# Changing a nanobody against a DUF2384 protein

The target is a DUF2384 domain-containing protein from Hyphomicrobiales.

Target sequence: MKTLLNRLSIATGIGDNAPDEPGARVGYRLARMSKAARQRAEALRRIAIEDLGSSERADRWLSERVPFLGHRRPIDMMHTRKGTAAVEHTLFNMRHGIYS

Starting nanobody, numbered sequentially along the chain: QVQLQESGGGLVQAGGSLRLSCAGSGRISDFSIVAWFRQAPGKEREFVSSIALEVNVTVYRDSVKGRFTIARDNAANAVYLQMNSLKPEDTAVYYCAALDRATRDLYWGQGTQVTVSS

A model of the two together, with the target as the first chain:
Amino acid sequence: MKTLLNRLSIATGIGDNAPDEPGARVGYRLARMSKAARQRAEALRRIAIEDLGSSERADRWLSERVPFLGHRRPIDMMHTRKGTAAVEHTLFNMRHGIYS
Amino acid sequence: QVQLQESGGGLVQAGGSLRLSCAGSGRISDFSIVAWFRQAPGKEREFVSSIALEVNVTVYRDSVKGRFTIARDNAANAVYLQMNSLKPEDTAVYYCAALDRATRDLYWGQGTQVTVSS
């Protein structure tokens, strides 16, 4: 269960003490997800990488506040099914024309 | 390969209604998102509406909000687009698209013509 995440309680909620740097925030959030949630989130991150052109661009988007998502950061909501579905839906609409 | 089929298109007078249906060779639960697009002659294909099936969340282009409804029909193993208060500007070929839940491949139907006369 716990390891070097030893400074951070896994039992606490997601969002607490998350780094501001995009790659670090994404890594922090993924590490605290259940196995099933992480698999879904990682699959969606791969789609974001393809759509946005690089892992750096994808992690930046996943870490910034997105107006369509109520100014929430996508990565902060991807630990739940509903949050992951909302982020996926947003990426789909970005790719297919509603925000382009 | 997944094959999608639209149905329900046709000719209708302005103010009328049509219901489009999108069904595939597999189960509708195999998709995470189903969407409708349309293309009028000489114009680029444009987004109309989408539904995230797992959570039943819907999005509409502004010009169809309040007139069109996208919904899942589990009994028919399909997604439909109910189009009310149709206008001549809604005339287009309507395409269903579905995003495979596992592979994230996007599959397209062949389209159904909707013609709205004044």
């Amino acid at each position: 269960m716990k390891t070097l995440l030893n400074r951070l309680s896994i039992a606490t909620g997601i969002g607490d003490n998350a780094p501001d740097e995009p790659g670090a925030r994404v890594g922090y959030r993924l590490a605290r997800m259940s196995k099933a949630a992480r698999q879904r989130a990682e699959a969606l991150r791969r789609i974001a990488i393809e759509d946005l052109g690089s892992s750096e661009r994808a992690d930046r988007w996943l870490s910034e506040r997105v107006p369509f998502l109520g100014h929430r950061r996508p990565i902060d909501m991807m630990h739940t099914r509903k949050g992951t579905a909302a982020v996926e839906h947003t990426l789909f609409n970005m790719r297919h024309g509603i925000y382009s | 390969q997944v094959q999608l089929q639209e149905s329900g298109g046709g000719l209708v007078q302005a103010g009328g209604s049509l219901r489009l249906s999108c069904a595939g060779s597999g189960r509708i639960s195999d998709f995470s998102i189903v969407a409708w697009f349309r293309q009028a002659p000489g114009k680029e294909r444009e987004f109309v509406s989408s539904i995230a099936l797992e959570v039943n969340v819907t999005v509409y282009r502004d010009s169809v909000k309040g007139r069109f409804t996208i919904a899942r029909d589990n009994a028919a193993n399909a997604v439909y687009l109910q189009m009310n208060s149709l206008k001549p500007e809604d005339t287009a070929v309507y395409y269903c698209a579905a995003l495979d839940r596992a592979t994230r491949d996007l599959y397209w139907g062949q389209g159904t013509q909707v013609t709205v006369s004044s």

Every structure and binding outcome here is a computed prediction, not a measurement.

## Ser32Leu + Ser50Ile + Ala52Ser + Val57Ile

The starting nanobody is the first template, the best design so far. Its CDR1 Ser32 hydrogen-bonds to target Glu88, while in CDR2, Ser50 hydrogen-bonds to target His89, Ala52 rests against that histidine and Val57 grazes it. Applied to the template, these changes strongly disfavor predicted binding. No reliable complex emerges. Losing both hydrogen-bonding serines may matter, but the four effects cannot be separated.

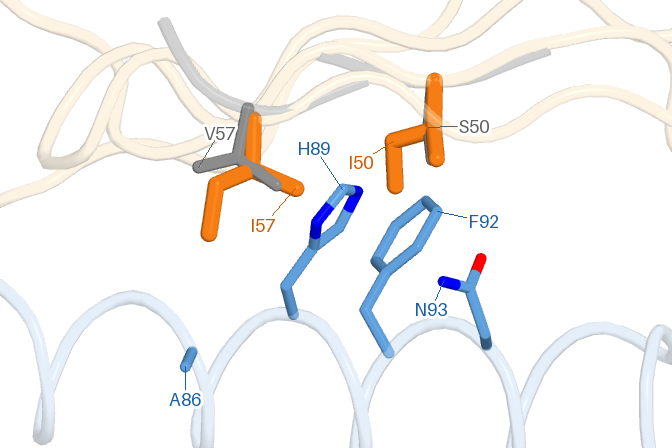
Ser50Ile and Val57Ile laid onto the template's pose near target Ala86, His89, Phe92 and Asn93, with old side chains gray, new ones orange and target residues blue. Dashes in these pictures mark polar contacts in a single prediction; the text counts only contacts that most of the models share.

## Leu106Glu

Leu106, in CDR3, lightly touches target Phe92 and His96. Per the model, Leu106Glu probably lowers affinity. The glutamate contacts both, hydrogen-bonds to His96 and forms a salt bridge with target Arg95, while binder Trp108 also reaches His96. Stripping water from a charge beside an aromatic ring may cost more than these contacts repay.

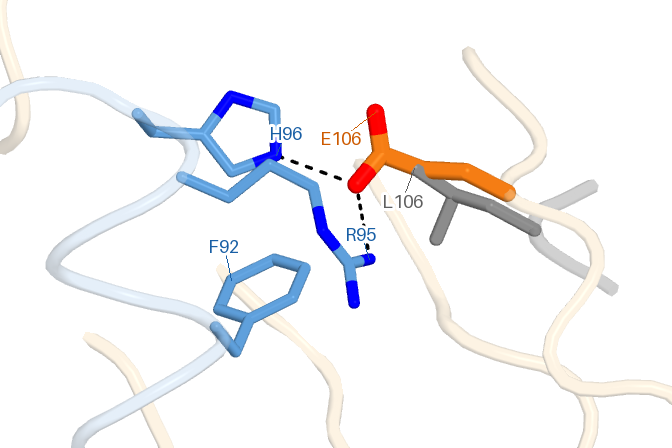
Leu106Glu beside target Phe92, Arg95 and His96.

## Thr58Gln

Thr58, in CDR2, only brushes target His89. For the binder in complex with the target, Thr58Gln is predicted to enhance affinity, and the variant becomes the template. Glutamine touches His89 just as lightly, so the contacts do not explain the gain.

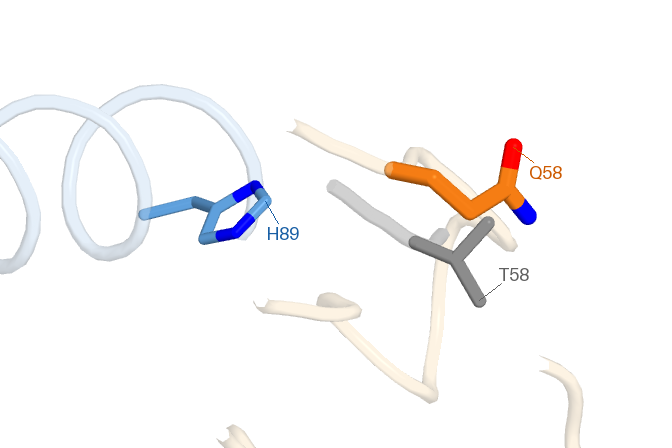
Thr58Gln near target His89.

## Glu54Leu

Glu54, in CDR2, lies against target Arg81 and forms a salt bridge with it. Glu54Leu seems to do essentially nothing to predicted binding, so the template stays. Leucine lies against target Arg81, Lys82 and Ala85. Arginine and lysine have long hydrocarbon stems, and nonpolar contact with them plausibly makes up for the lost salt bridge.

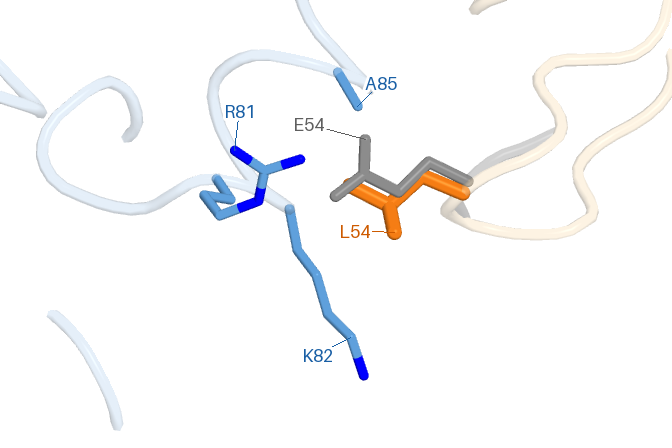
Glu54Leu with target Arg81, Lys82 and Ala85.

## Leu99His

Leu99, in CDR3, sits against target Glu88. Relative to the template, Leu99His is likely detrimental to predicted binding. Histidine meets target Phe92 instead, and binder Phe47, Glu54 and Val59 each lose a contact. The rigid, polar ring may fit this space less well than leucine.

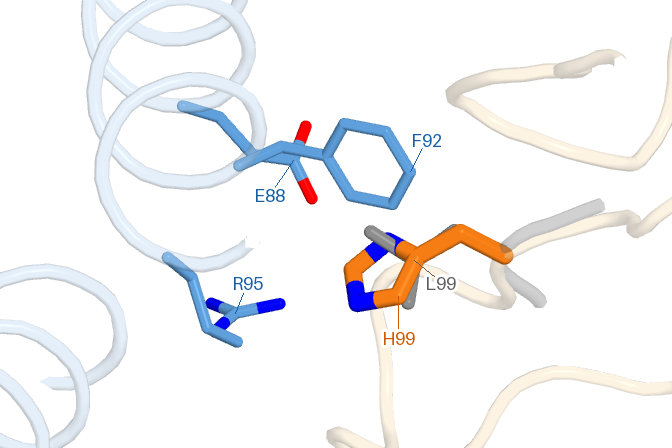
Leu99His among target Glu88, Phe92 and Arg95.

## Ala52Glu

The methyl group of binder Ala52 rests on target His89. Applied to the template, Ala52Glu strongly disfavors computed binding. Glutamate contacts target Ala85 and His89 but gains no salt bridge, which suggests a large, unpaired charge squeezed against the target's helix.

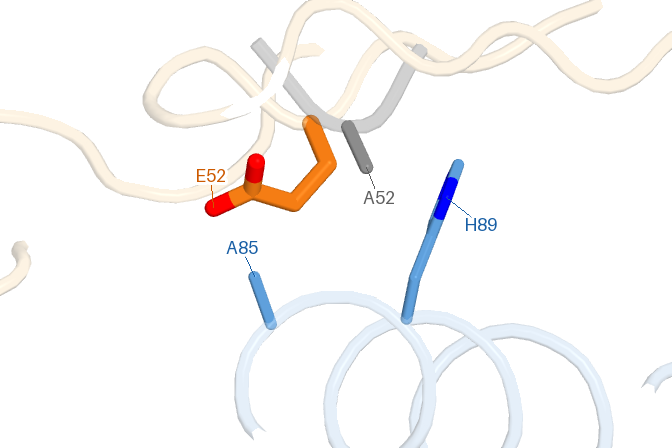
Ala52Glu beside target Ala85 and His89.

## Ala52Gly

This change removes the binder methyl group that meets target His89. Per the model, Ala52Gly probably lowers affinity. Glycine hardly reaches His89, and binder Val59 loses contact with target His89 and Ile98, although binder Glu54 and Leu106 gain contacts. Taken with the glutamate result, this suggests a small space that alanine fills well.

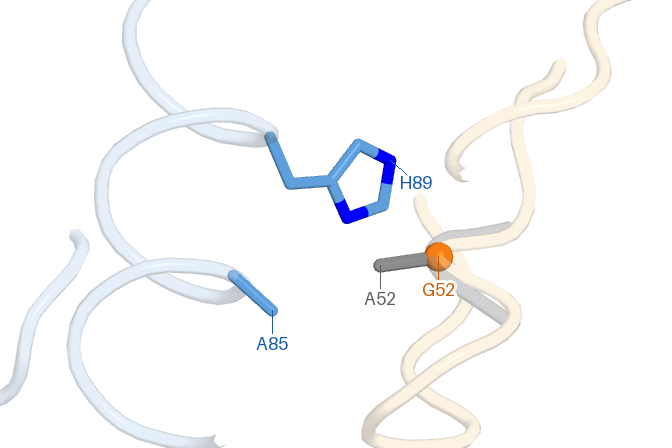
Ala52Gly beside target Ala85 and His89.

## Gln58Leu

Binder Gln58 makes only a glancing contact with target His89. In the modelled complex, Gln58Leu is an affinity-reducing change. Leucine has no lasting target contact, binder Val59 loses target Ile98, and framework Phe47 trades target Gly97 for Asn93. Position 58 may act indirectly, through its neighbors.

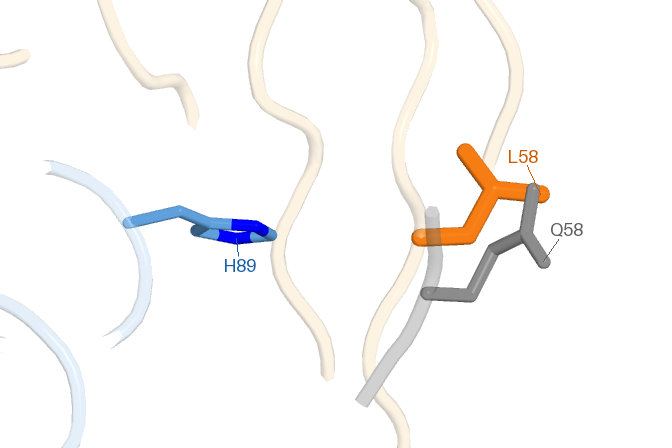
Gln58Leu near target His89.

## Ile33Val

Ile33, in CDR1, nestles against target Glu88, His89 and Phe92. Ile33Val seems to hurt predicted binding. Valine, one carbon smaller, keeps His89 and Phe92 but no longer reaches Glu88. Binder Leu106 gains contact with Phe92, apparently too little to offset the poorer fill.

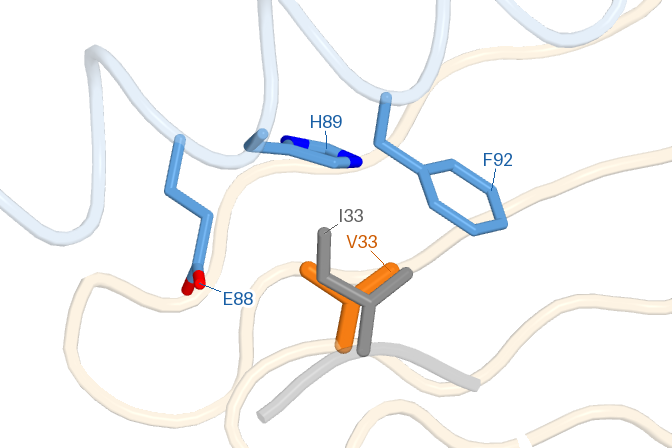
Ile33Val facing target Glu88, His89 and Phe92.

## Val57Phe

Binder Val57 just skims target His89. Relative to the template, Val57Phe is expected to be detrimental to binding. The ring does no more than skim His89 either, and binder Phe47 loses target Gly97. The extra bulk appears to find no useful surface.

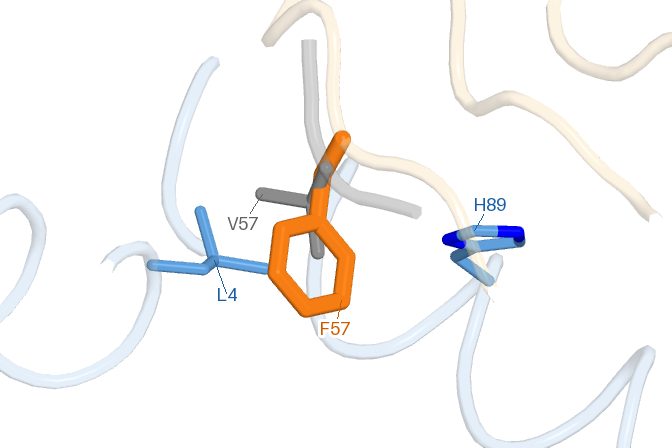
Val57Phe with target Leu4 and His89.

## Ser32Asn

Binder Ser32 hydrogen-bonds to target Glu88. Applied to the template, Ser32Asn disfavors predicted binding. Asparagine keeps the hydrogen bond, so the contacts do not account for the decline. Serine's compact shape may simply suit the site better.

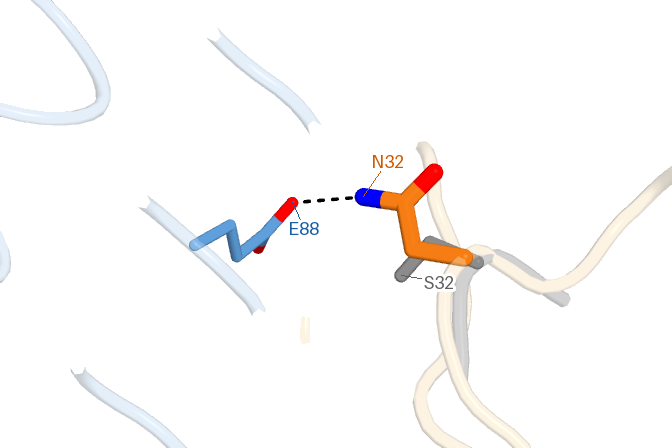
Ser32Asn beside target Glu88.

## Ser32Ile + Ser50Tyr + Gln58Leu + Arg104Ser

In the template, Ser32 hydrogen-bonds to target Glu88, and CDR3 Arg104 forms a salt bridge with the same glutamate. Binder Ser50 hydrogen-bonds to target His89 and Asn93, and Gln58 grazes His89. Per the model, this combination probably lowers affinity sharply. The binder cannot be placed with confidence. Removing both polar partners of Glu88 is a plausible cause, but tyrosine may also crowd position 50, and Gln58Leu is unfavorable alone.

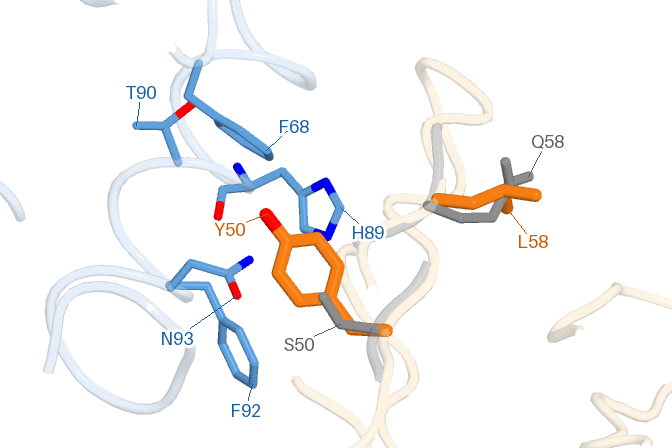
Ser50Tyr and Gln58Leu laid onto the template's pose near target Phe68, His89, Thr90, Phe92 and Asn93.

## Ala52Phe + Val55Ala + Gln58Thr + Arg104Lys

Binder Ala52 rests on target His89 and Gln58 brushes it, while CDR2 Val55 meets target Lys82 and Arg104 pairs with target Glu88. For the complex, this variant is predicted to reduce affinity greatly. The binder docks differently: its Phe52 meets target Leu69, Ala86 and His89, Ala55 meets His89, Thr58 has no stable contact, and Lys104 hydrogen-bonds to target Asn93. A ring may be too large for position 52, though that change is not isolated.

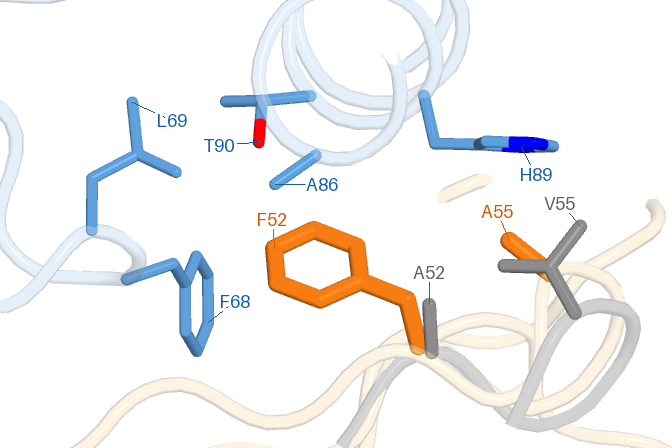
Ala52Phe and Val55Ala, with the template laid onto the variant's pose, near target Phe68, Leu69, Ala86, His89 and Thr90.

## Ala52Phe + Gln58Thr + Arg101Lys + Asp105Thr

Binder Ala52 sits against target His89, which Gln58 touches lightly. In CDR3, Arg101 lies near the like-charged target Arg81, and Asp105 has no regular target contact. These changes seem to hurt predicted binding badly. The model settles on no trustworthy arrangement. As in the previous variant, position 52 is enlarged and the favorable Thr58Gln is undone, and either could contribute.

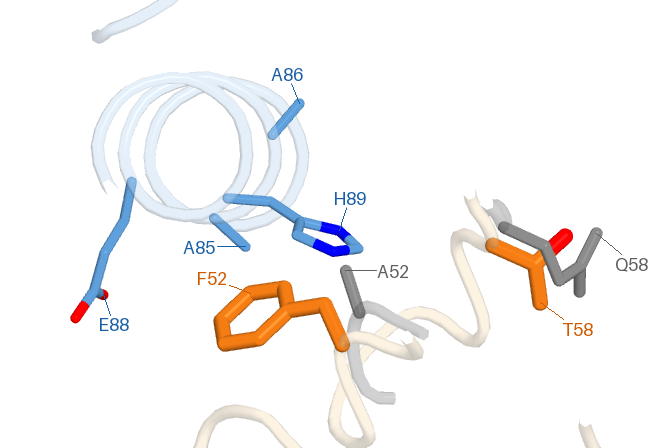
Ala52Phe and Gln58Thr with target Ala85, Ala86, Glu88 and His89.

## Leu99Ile

Binder Leu99 leans on target Glu88, and isoleucine has the same atoms, branched closer to the backbone. Relative to the template, Leu99Ile is likely detrimental to computed binding. Like histidine, isoleucine trades Glu88 for target Phe92, and binder Phe47 loses target Gly97. Leucine's shape therefore seems to matter, beyond its being nonpolar.

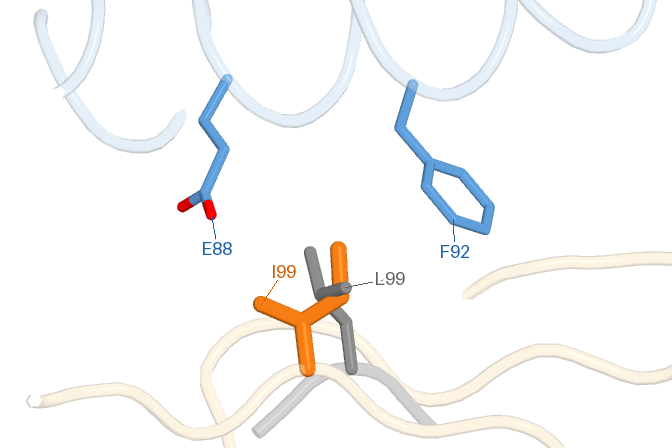
Leu99Ile with target Glu88 and Phe92.

## Val55Ile

Binder Val55 lies against target Lys82. Applied to the template, Val55Ile favors predicted binding, and the change is carried forward alongside Gln58. Isoleucine keeps Lys82 and also reaches target Ala85 and Ala86, while binder Leu106 gains contact with target Phe92. Small alanines leave room on a helix surface, which the added carbon probably fills.

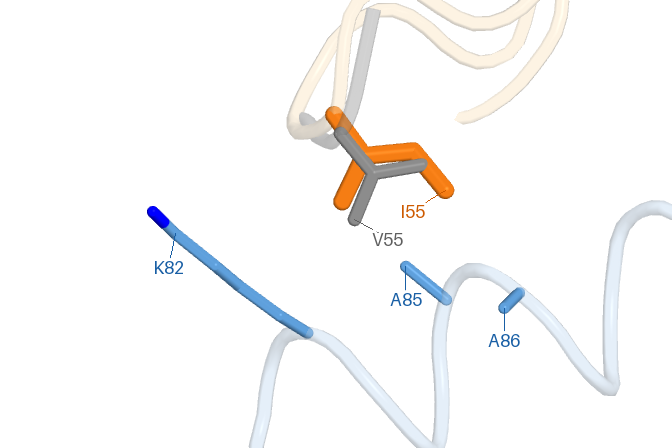
Val55Ile against target Lys82, Ala85 and Ala86.

## Ile51Leu + Glu54Leu + Gln58Phe + Val59Trp

All four positions are in CDR2. Binder Ile51 and Gln58 graze target His89, Glu54 forms its salt bridge with target Arg81, and Val59 contacts target His89 and Asn93. Per the model, this combination probably boosts affinity, and it becomes the template.

Binder Leu54 covers target Arg81, Lys82 and Ala85, and Trp59 lies against target Phe68 and Asn93. Binder Leu51 and Phe58 remain marginal, both brushing His89 and the latter also Phe68. Elsewhere, binder Val57 gains Phe68, and binder Phe47 and Ser50 gain target Phe92. Broader nonpolar contact around the two target phenylalanines is a reasonable explanation, but no single change can take the credit. Glu54Leu alone is neutral on an earlier template.

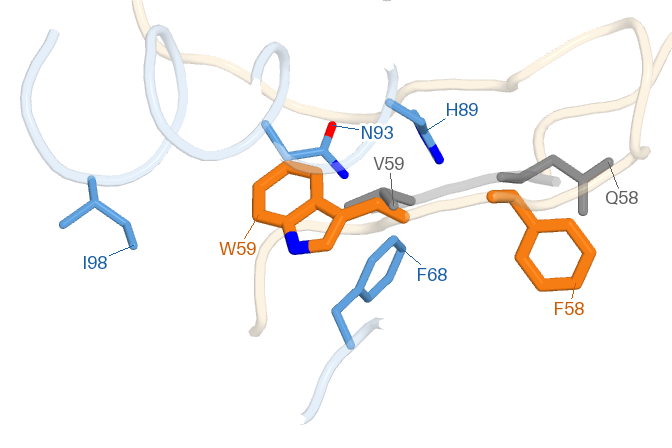
Val59Trp and Gln58Phe with target Phe68, His89, Asn93 and Ile98.

## Ile33Glu

Binder Ile33 fits against target Glu88, His89 and Phe92. In the modelled complex, Ile33Glu is a strongly affinity-reducing change. No dependable docking is found. The change probably buries a carboxylate beside the like-charged Glu88, while giving up nonpolar bulk that even valine cannot fully replace.

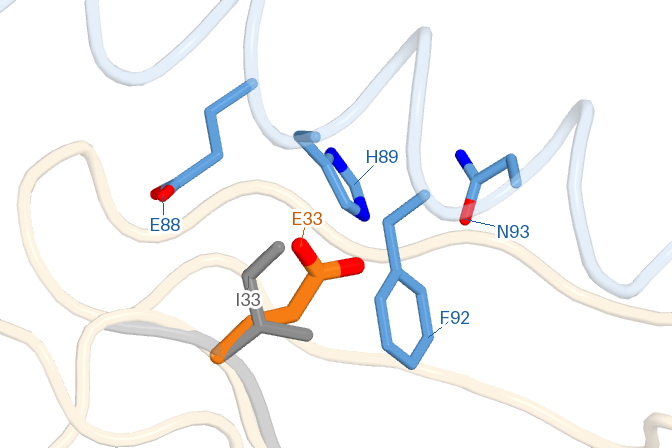
Ile33Glu laid onto the template's pose near target Glu88, His89, Phe92 and Asn93.

## Ser32Tyr + Val57Leu + Phe58Gln + Arg104Lys

Binder Ser32 and Arg104 hold target Glu88 by a hydrogen bond and a salt bridge. Binder Val57 lies against target Phe68 and His89, and Phe58 skims both. These changes seem to hurt predicted binding severely. Binder Tyr32 and Lys104 now hydrogen-bond to target Glu50, the lysine to its backbone, and Tyr32 touches target Ile47. Binder Leu57 moves to target Arg81 and Ala85, Leu54 loses its contacts there and at Lys82, and Gln58 has no persistent partner. Losing the grip on Glu88 may let the binder slide, though the changes cannot be judged separately.

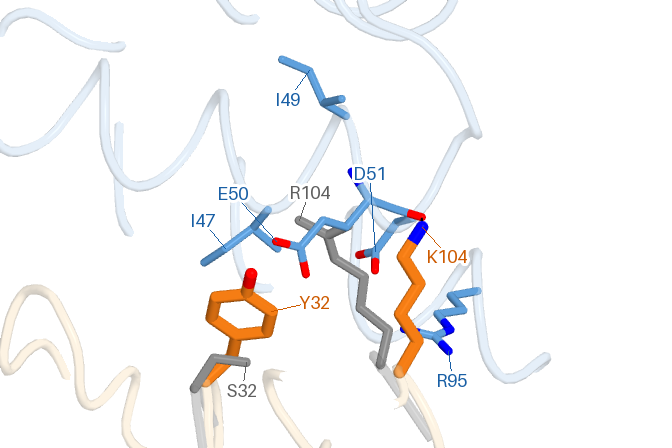
Arg104Lys and Ser32Tyr, with the template laid onto the variant's pose, near target Ile47, Ile49, Glu50, Asp51 and Arg95.

## The final design and what the target favors

The best design is the template formed by Ile51Leu + Glu54Leu + Gln58Phe + Val59Trp, which also carries Val55Ile. It is predicted to bind far better than the starting nanobody, with a confidently modelled interface.

Final sequence: QVQLQESGGGLVQAGGSLRLSCAGSGRISDFSIVAWFRQAPGKEREFVSSLALLINVFWYRDSVKGRFTIARDNAANAVYLQMNSLKPEDTAVYYCAALDRATRDLYWGQGTQVTVSS

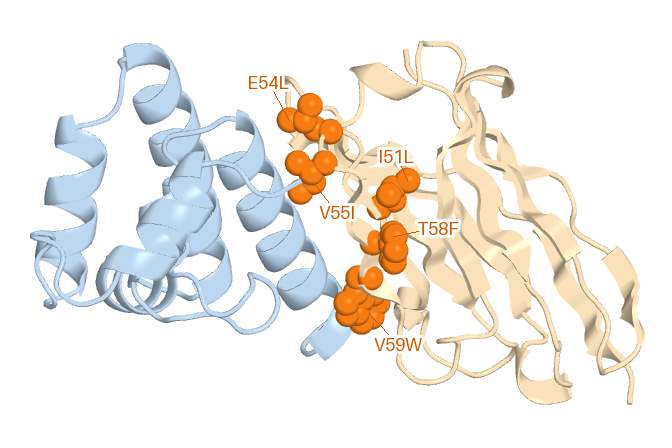
The whole final complex, with the target pale blue, the binder pale orange and side chains that differ from the start as orange spheres.

The predictions favor a binder that closely follows the target's helical surface from Arg81 to Gly97, centered on Glu88, His89 and Phe92. At that center, they favor the binder's original side chains: isoleucine at 33, alanine at 52, leucine at 99 and a small serine at 32. Binder Ser50 supplies hydrogen bonds to target His89 and Asn93, and Arg104 a salt bridge to Glu88, although both are changed only in combinations. Framework Phe37 and Phe47 cover the end around target His96.

The room for improvement appears to lie in CDR2. The predictions favor isoleucine at 55, over target Lys82, Ala85 and Ala86, and accept either glutamate or leucine at 54. Tryptophan at 59 and phenylalanine at 58, near target Phe68, are supported only as part of a group. Among single changes at 58, glutamine does better than threonine or leucine.

The predictions argue against glutamate at binder positions 33, 52 and 106, shrinking 33 or 52, reshaping 99 and putting phenylalanine at 57. Combinations that enlarge 52 or remove the polar partners of target Glu88 also fare very poorly. On this surface, a close fit appears to count for more than an added salt bridge.